# Designing an antibody against a type I restriction endonuclease M subunit

The target is subunit M of a type I restriction endonuclease from Methylophilaceae, possibly just one domain of it. The site spans several strands, neighbouring helical residues and the tail of the chain. All structures and outcomes here are computed, and none has been tested experimentally.

Target sequence: MITATLKEHCDAHQLNITPFIDQYAYKQWGELSLDDIAANNDELNEVAGHVLGKYNLPTGEDIYIETSWSDVERYTVVMFCGER

Starting antibody Fv: VH: DVQLQESGPSLVKPSQTLSLTCSVTGDSISRKFWSWIRKFPGNRLEYMGYVYLEGKTKYNPSLKSRISITRDTSKNQYYLDLNSVTTEDTATYYCANGGLEYWGQGTLVTVSA VL: DIVLTQSPATLSVTPGNSVSLSCRASQSVSRYLHWYQQKSHESPRLLIKYASFKESGIPSRFRGRGRGTRFRLSINSVETEDFGMYFCQQSDGFPLTFGGGTKLEIK

In silico complex, binder last:
């Protein structure tokens, strides 16, 4: 899921966020600290957890891609840093 | 390192407009979200709203027609205007970035006749 | 508006002991729940974002847990600098809202 605010920005500037989603899908977490990268990688082995990637758009803004999961839910959100 | 600092009057009369400035150093305001928050006597915090890309805003419905948040990217500042204040608007006002990670020191604004 | 209810309102503790602070949301906020510390005459300090991610420089004795409507902040082996107010804040719904706070004080 992409937030409405980020989608409007991407549409207005003809930005494609698929490359960032691809990086995230390959566990390339972007502009995180080494500690946060390690924390993400440890979380992947848990039955319930969450991970966060941080990326910079060509227009200069920072975005998060966040995934949270448990035995009853799983969701991914793409949003501006500071939006949520 | 991002730093924020509030400035403006500490005393405002009822029915007037409360106007505050947030000066930002260490980052450009043009590409990020910037917020105003206030803390009432008794430790109640209220999120007031934000300004973001191209000057777009979103305001707490509790303040709707009274609040305006604007910015001046050339000065790296953003502003709060709150119209038609009453004594119930007495609070410490904070500016902060969109993620509420970096806060100004806060400025007490008293609304009194 | 999403209401955040913090309990207890005041928590008295001897340094060296551990404590747990509660925040309950009136509806699910997923993991979009954050914790702040505020000492007298200071601005709020972000401790934990997204329920469990510690901010840079936050001691390991702080730990956040929870999702949905129920969240906890734990402080293992409370130190004297930890006394003050603690607020939870949600960013799942607009407007952003804060809890009423828990005062952590020396016993």
């Amino acid at each position: 899921m992409i937030t409405a605010t980020l989608k409007e920005h991407c549409d207005a500037h003809q930005l494609n966020i698929t490359p960032f989603i691809d990086q995230y899908a390959y566990k390339q977490w972007g502009e995180l600290s080494l500690d946060d990268i390690a924390a993400n990688n440890d979380e992947l082995n848990e039955v319930a957890g969450h991970v966060l990637g941080k990326y910079n758009l060509p227009t200069g803004e920072d975005i998060y891609i966040e995934t949270s999961w448990s035995d009853v839910e799983r969701y991914t959100v793409v949003m501006f840093c500071g939006e949520r | 390192d991002v730093q924020l600092q509030e400035s403006g009057p500490s005393l405002v009369k009822p029915s007037q407009t409360l106007s505050l400035t947030c000066s930002v150093t260490g980052d450009s305001i043009s590409r990020k979200f910037w917020s105003w928050i206030r803390k009432f006597p008794g430790n109640r915090l209220e999120y007031m709203g934000y300004v973001y890309l191209e000057g777009k805003t979103k305001y707490n419905p509790s303040l709707k027609s009274r609040i305006s948040i604007t910015r001046d990217t050339s000065k790296n500042q953003y502003y709060l205007d709150l119209n038609s204040v009453t004594t119930e608007d007495t609070a410490t006002y904070y500016c902060a970035n969109g993620g509420l990670e970096y806060w100004g020191q806060g400025t007490l604004v008293t609304v009194s006749a | 508006d999403i209401v955040l209810t913090q309990s207890p309102a005041t928590l008295s503790v001897t340094p060296g002991n551990s404590v747990s602070l509660s925040c309950r949301a009136s509806q699910s906020v997923s993991r979009y729940l954050h914790w702040y510390q505020q000492k007298s005459h200071e601005s709020p300090r972000l401790l934990i974002k997204y329920a469990s991610f510690k901010e840079s420089g936050i001691p390991s004795r702080f730990r956040g847990r929870g999702r949905g409507t129920r969240f906890r902040l734990s402080i293992n082996s409370v130190e004297t600098e930890d006394f003050g107010m603690y607020f939870c804040q949600q960013s799942d719904g607009f407007p952003l809202t804060f809890g009423g706070g828990t005062k952590l004080e020396i016993k």

Numbering runs sequentially along each chain, not by an antibody scheme. Antibody residues are marked heavy-chain or light-chain. Each candidate is made from the current lead, the best design so far, and compared with it.

## 1. Heavy-chain Y52N

Heavy-chain Tyr52, in CDR-H2, rests against the target's Thr5. Is Y52N predicted to help or hurt?

It hurts, and the starting design stays the lead. The antibody can no longer be placed reliably, so there are no new contacts to interpret. Small, polar asparagine probably cannot replace the ring's broad surface.

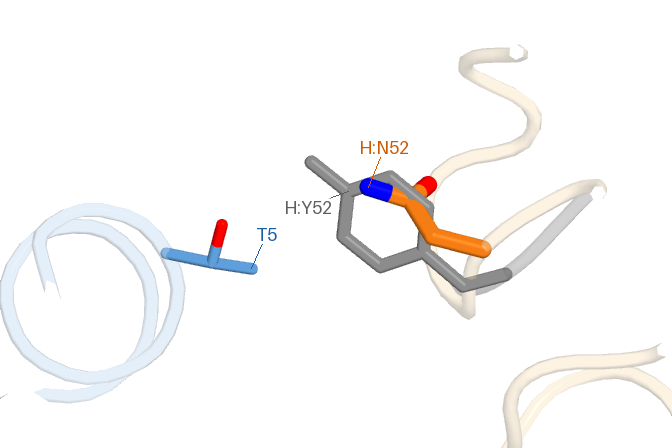
Heavy-chain Y52N beside target Thr5, with the old side chain gray, the new one orange and target residues blue. Here and below, any dashes link polar atoms that lie close in one sampled model; a bond that most other predictions lack is treated as absent in the text.

## 2. Heavy-chain L100R + light-chain S30L

Heavy-chain Leu100, in CDR-H3, has no stable target contact, while light-chain Ser30, in CDR-L1, touches the target's Tyr75. Is L100R + S30L favourable or unfavourable for predicted binding?

Strongly favourable, and this candidate becomes the lead. Heavy-chain Arg100 hydrogen-bonds to the backbone of the target's last residue, Arg84, and light-chain Leu30 lies against Tyr75. Heavy-chain Phe33 also gains contact with target Gly82. Arginine's reach and leucine's larger nonpolar surface could both contribute, but their effects cannot be separated.

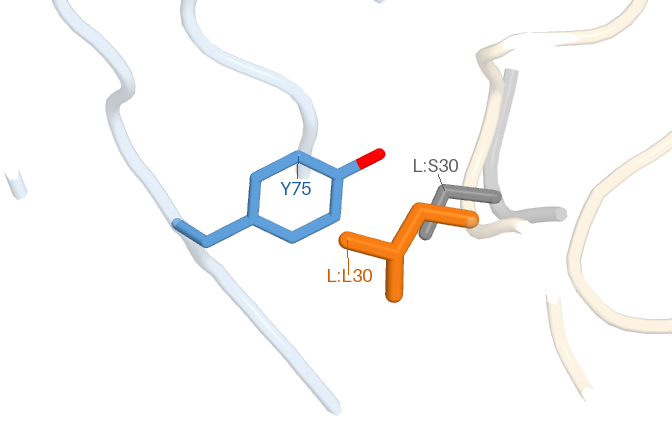
Light-chain S30L beside target Tyr75.

## 3. Heavy-chain R31K

Heavy-chain Arg31, in CDR-H1, hydrogen-bonds to the backbone of target Thr59 and touches Glu61. Is the R31K variant predicted to be a poorer binder than the current lead?

No, a better one, and it takes over as lead. Lysine keeps the positive charge and the backbone bond, while heavy-chain Leu53 picks up contact with target His9. The slimmer side chain may let neighbouring loops settle, though the contacts change too little to be sure.

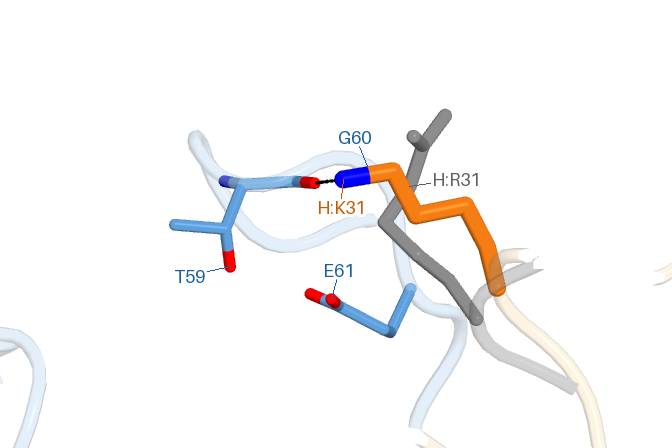
Heavy-chain R31K with target Thr59, Gly60 and Glu61.

## 4. Light-chain L96F

Light-chain Leu96, in CDR-L3, makes no lasting contact with the target. Is L96F predicted to strengthen or weaken binding?

It is predicted to strengthen it, and the substitution is carried forward. The ring only grazes target Glu83 and Arg84, too faintly to explain the gain.

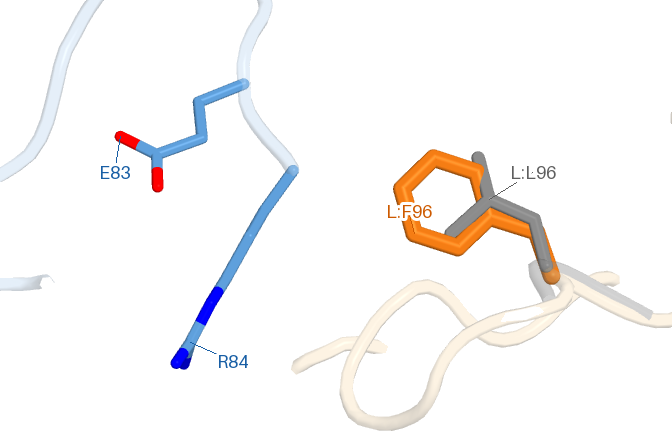
Light-chain L96F near target Glu83 and Arg84.

## 5. Heavy-chain Y52F + light-chain S91T

Heavy-chain Tyr52 meets target Thr5, and light-chain Ser91, in CDR-L3, meets target Arg84. Does Y52F + S91T help or hurt in the prediction?

Neither, so the lead stands. Heavy-chain Phe52 keeps Thr5 and reaches target Phe80, which heavy-chain Leu53 lets go. Light-chain Thr91 still touches Arg84. Taken with the asparagine result, this suggests that the ring at heavy-chain 52 matters more than its hydroxyl.

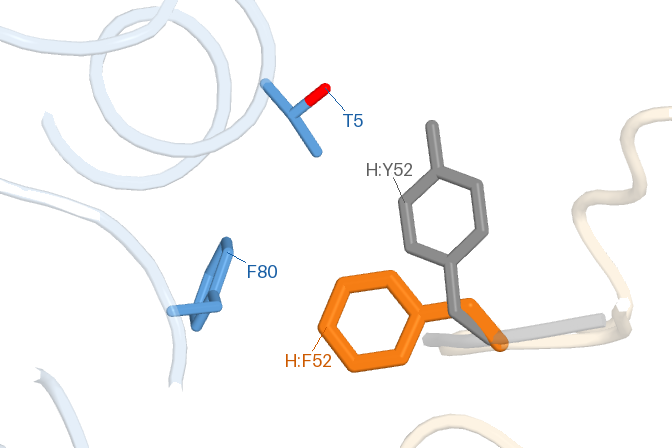
Heavy-chain Y52F with target Thr5 and Phe80.

## 6. Light-chain Y32N

Light-chain Tyr32, in CDR-L1, hydrogen-bonds to target Glu66 and lies against it, Met79 and Arg84. Is Y32N expected to be favourable or unfavourable for binding?

Neither; it looks neutral and is not kept. Asparagine only brushes Glu66 and Arg84, and light-chain Tyr50 loses target His50. The contacts do not explain why these losses cost so little.

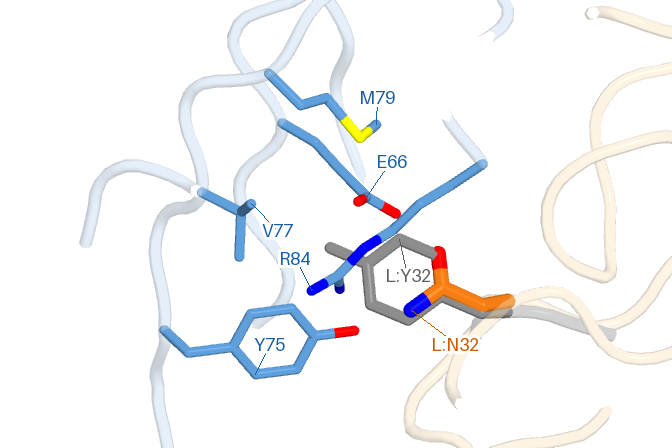
Light-chain Y32N with target Glu66, Met79 and Arg84 among the surrounding residues.

## 7. Light-chain F96G

Light-chain Phe96 sits at the fringe of target Glu83 and Arg84. Is the F96G variant modelled as a poorer binder than the current lead?

No, an equivalent one, and phenylalanine stays. Glycine has no stable target contact, and heavy-chain Arg100 loses its bond to the Arg84 backbone. Since the ring is dispensable, its earlier advantage over leucine probably does not come from touching the target.

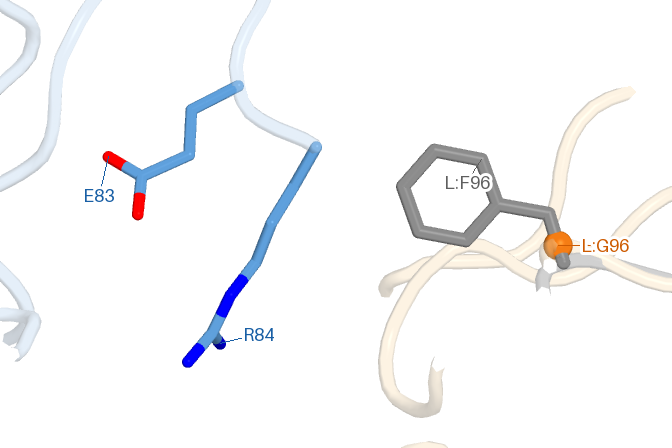
Light-chain F96G near target Glu83 and Arg84.

## 8. Light-chain K49I + Y50E

Light-chain Lys49, a framework residue, hydrogen-bonds to target Tyr64. Light-chain Tyr50, in CDR-L2, covers target His50, Tyr64 and Met79 and bonds to the Arg84 backbone. Is K49I + Y50E predicted to strengthen or weaken binding?

It is predicted to weaken it greatly, and both are dropped. Light-chain Ile49 touches Tyr64 and Arg84, but light-chain Glu50 sits close to the like charge of target Glu66. New contacts form around Arg84, including a salt bridge from heavy-chain Glu101, while backbone bonds to target Thr59 and Trp69 disappear. Repulsion and the missing ring are plausible causes, though neither substitution is tested alone.

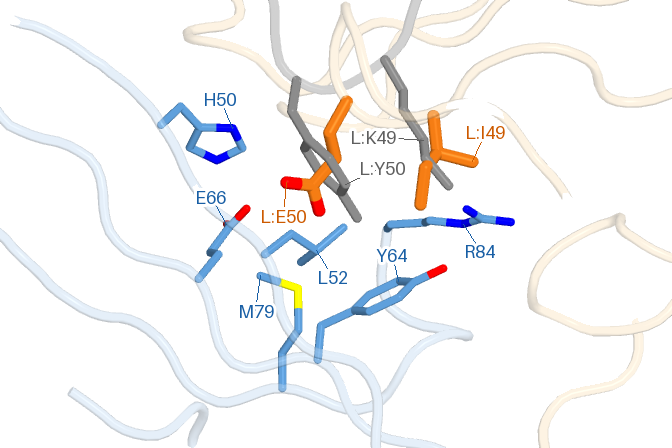
Light-chain K49I + Y50E with target His50, Tyr64, Glu66, Met79 and Arg84.

## 9. Heavy-chain G98K

Heavy-chain Gly98, in CDR-H3, skims target Gly82. Is G98K expected to help or hurt?

It hurts badly and is discarded. Lysine touches target Gly82 and Glu83 and bonds to their backbones. However, heavy-chain Phe33 loses both residues, and heavy-chain Arg100 loses its Arg84 bond. The long side chain seems to displace more useful contacts than it supplies.

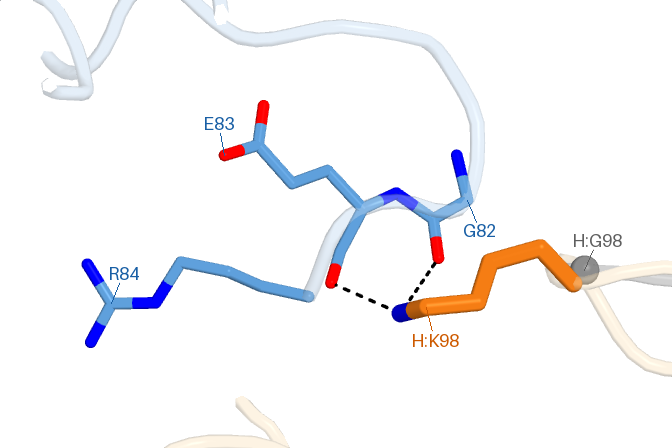
Heavy-chain G98K with target Gly82, Glu83 and Arg84.

## 10. Heavy-chain F33S + light-chain S91W

Heavy-chain Phe33, in CDR-H1, lies against target Phe80, Gly82 and Glu83, and light-chain Ser91 adjoins target Arg84. Is F33S + S91W favourable or unfavourable for computed binding?

Strongly unfavourable, leaving the lead unchanged. No dependable binding arrangement emerges. Serine may leave a gap where the ring was, tryptophan may crowd Arg84, or both.

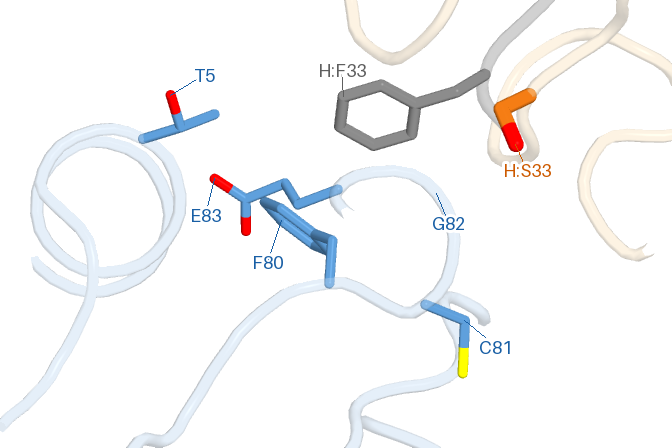
Heavy-chain F33S with target Phe80, Gly82 and Glu83 among the nearby residues.

## 11. Heavy-chain K32H + light-chain S91T

Heavy-chain Lys32, in CDR-H1, only just reaches target Asp62, while light-chain Ser91 contacts target Arg84. Is the K32H + S91T variant expected to bind more poorly than the current lead?

No, about equally, and neither substitution is kept. Histidine remains peripheral. Threonine adds hydrogen bonds with Arg84, while light-chain Tyr50 loses target His50. A small hydroxyl side chain again appears to fit at light-chain 91.

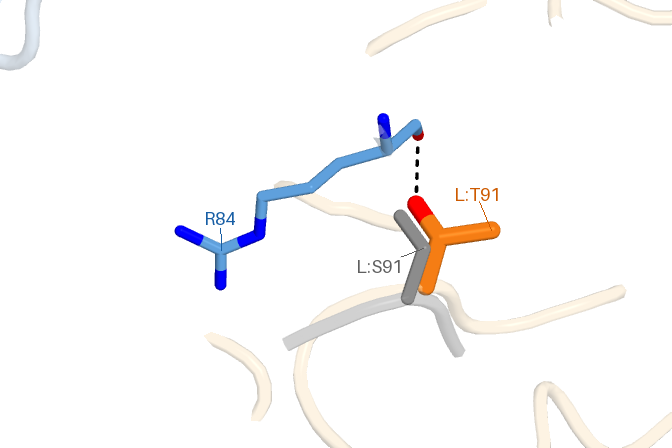
Light-chain S91T beside target Arg84.

## 12. Heavy-chain F33E

Heavy-chain Phe33 spans target Phe80, Gly82 and Glu83. Is F33E predicted to strengthen or weaken binding?

It is predicted to weaken it sharply, so phenylalanine stays. Glutamate touches Gly82 and bonds to its backbone, but gives up Phe80 and Glu83. A polar bond is probably a poor exchange for aromatic packing, especially with a negative charge brought near an acidic residue.

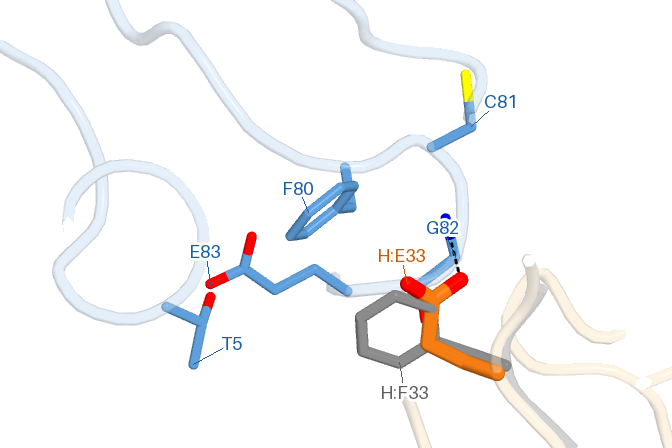
Heavy-chain F33E with target Phe80, Gly82 and Glu83 among the nearby residues.

## 13. Heavy-chain G99N

Heavy-chain Gly99, in CDR-H3, makes slight contact with target Gly82. Does G99N help or hurt predicted binding?

Neither, and the lead holds. Asparagine hydrogen-bonds to target Tyr64 and the Gly82 backbone, while light-chain Lys49 loses its own bond to Tyr64. The gains and the loss may roughly cancel.

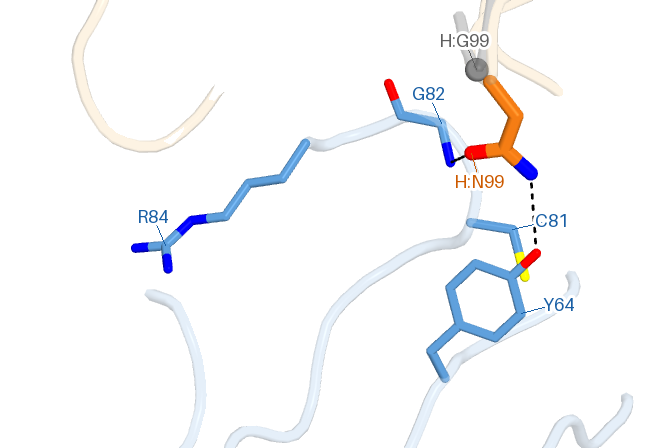
Heavy-chain G99N with target Tyr64, Cys81, Gly82 and Arg84.

## 14. Light-chain K49F

Light-chain Lys49 hydrogen-bonds to target Tyr64. Is K49F modelled as favourable or unfavourable for binding?

Neither; it appears neutral and is set aside. The ring lightly touches target Leu52 and Tyr64. Heavy-chain Leu53 loses target His9, and light-chain Tyr50 loses target His50. The lysine's bond seems expendable, which points toward Y50E as the likelier source of harm in candidate 8.

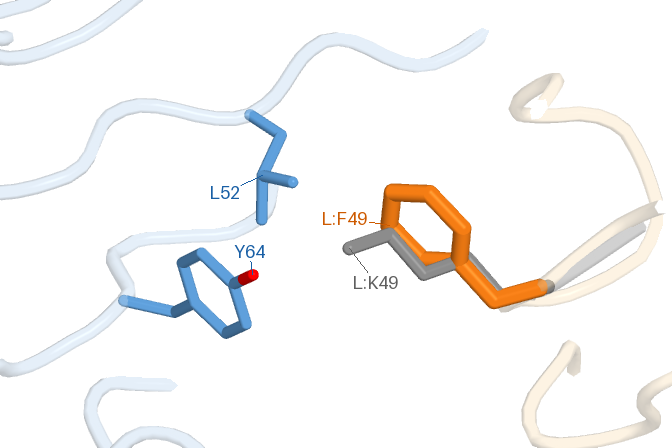
Light-chain K49F with target Leu52 and Tyr64.

## 15. Light-chain L30F

Light-chain Leu30 leans on target Tyr75. Is the L30F variant predicted to be a poorer binder than the current lead?

No, a comparable one, so leucine remains. Phenylalanine meets the same tyrosine, suggesting that either nonpolar side chain covers it adequately.

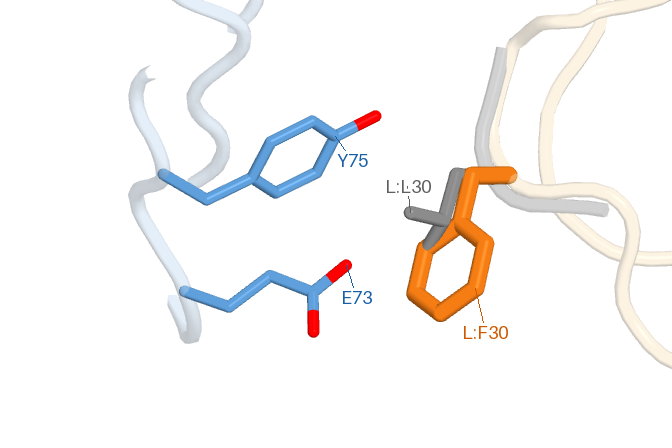
Light-chain L30F with target Glu73 and Tyr75.

## 16. Light-chain Y32Q

Light-chain Tyr32 bonds to target Glu66 and nestles among Glu66, Met79 and Arg84. Is Y32Q predicted to strengthen or weaken binding?

It is predicted to weaken it and is not adopted. Glutamine keeps the Glu66 bond and Arg84 contact but loses Met79. Light-chain Tyr50 loses target His50, and light-chain Arg67 trades its bond to the target's Trp69 backbone for one to Ser70. Asparagine keeps less direct contact yet is neutral, so losing the ring cannot by itself explain this result.

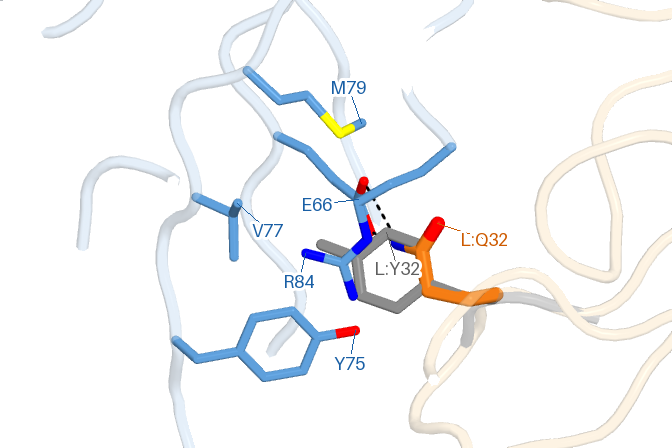
Light-chain Y32Q with target Glu66, Met79 and Arg84 among the surrounding residues.

## The resulting design

The best design is candidate 4, carrying heavy-chain R31K + L100R and light-chain S30L + L96F. It is predicted to bind far better than the start, with moderate confidence in the modelled interface.

Final sequences: VH: DVQLQESGPSLVKPSQTLSLTCSVTGDSISKKFWSWIRKFPGNRLEYMGYVYLEGKTKYNPSLKSRISITRDTSKNQYYLDLNSVTTEDTATYYCANGGREYWGQGTLVTVSA VL: DIVLTQSPATLSVTPGNSVSLSCRASQSVLRYLHWYQQKSHESPRLLIKYASFKESGIPSRFRGRGRGTRFRLSINSVETEDFGMYFCQQSDGFPFTFGGGTKLEIK

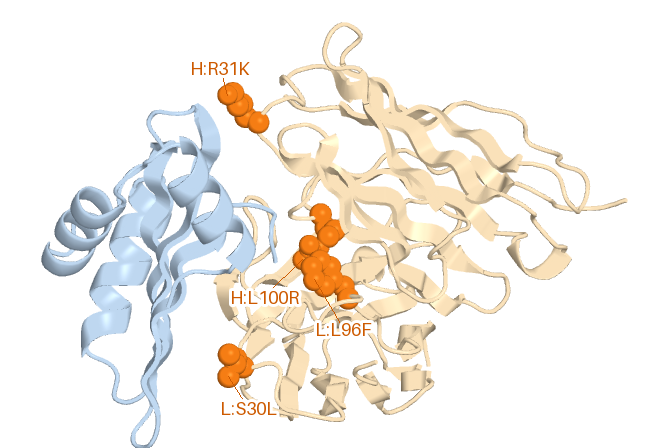
The whole final complex, with the target pale blue, the antibody pale orange and side chains that differ from the start as orange spheres.

## What does this target want from a binder?

The predictions favor a close fit around the target's tail, Phe80 to Arg84. Heavy-chain Phe33 supplies aromatic packing there, while heavy-chain Arg100 and light-chain Tyr50 bond to the Arg84 backbone. Light-chain Asp92 forms a salt bridge with Arg84, though that position is never varied. Small side chains appear to suit heavy-chain 98 and light-chain 91.

Around the tail, the predictions favor rings at heavy-chain 52, against target Thr5, and probably light-chain 50, over target Tyr64 and Met79. They prefer lysine to arginine at heavy-chain 31 and accept leucine or phenylalanine at light-chain 30, against target Tyr75. For unclear reasons, phenylalanine beats leucine at light-chain 96, and light-chain 32 tolerates asparagine but not glutamine.

They disfavor acidic side chains near target Glu66 or Glu83, polar replacements for the rings at heavy-chain 33 and 52, and lysine at heavy-chain 98. Extra hydrogen bonds bring no predicted benefit here when they come at the cost of existing contacts.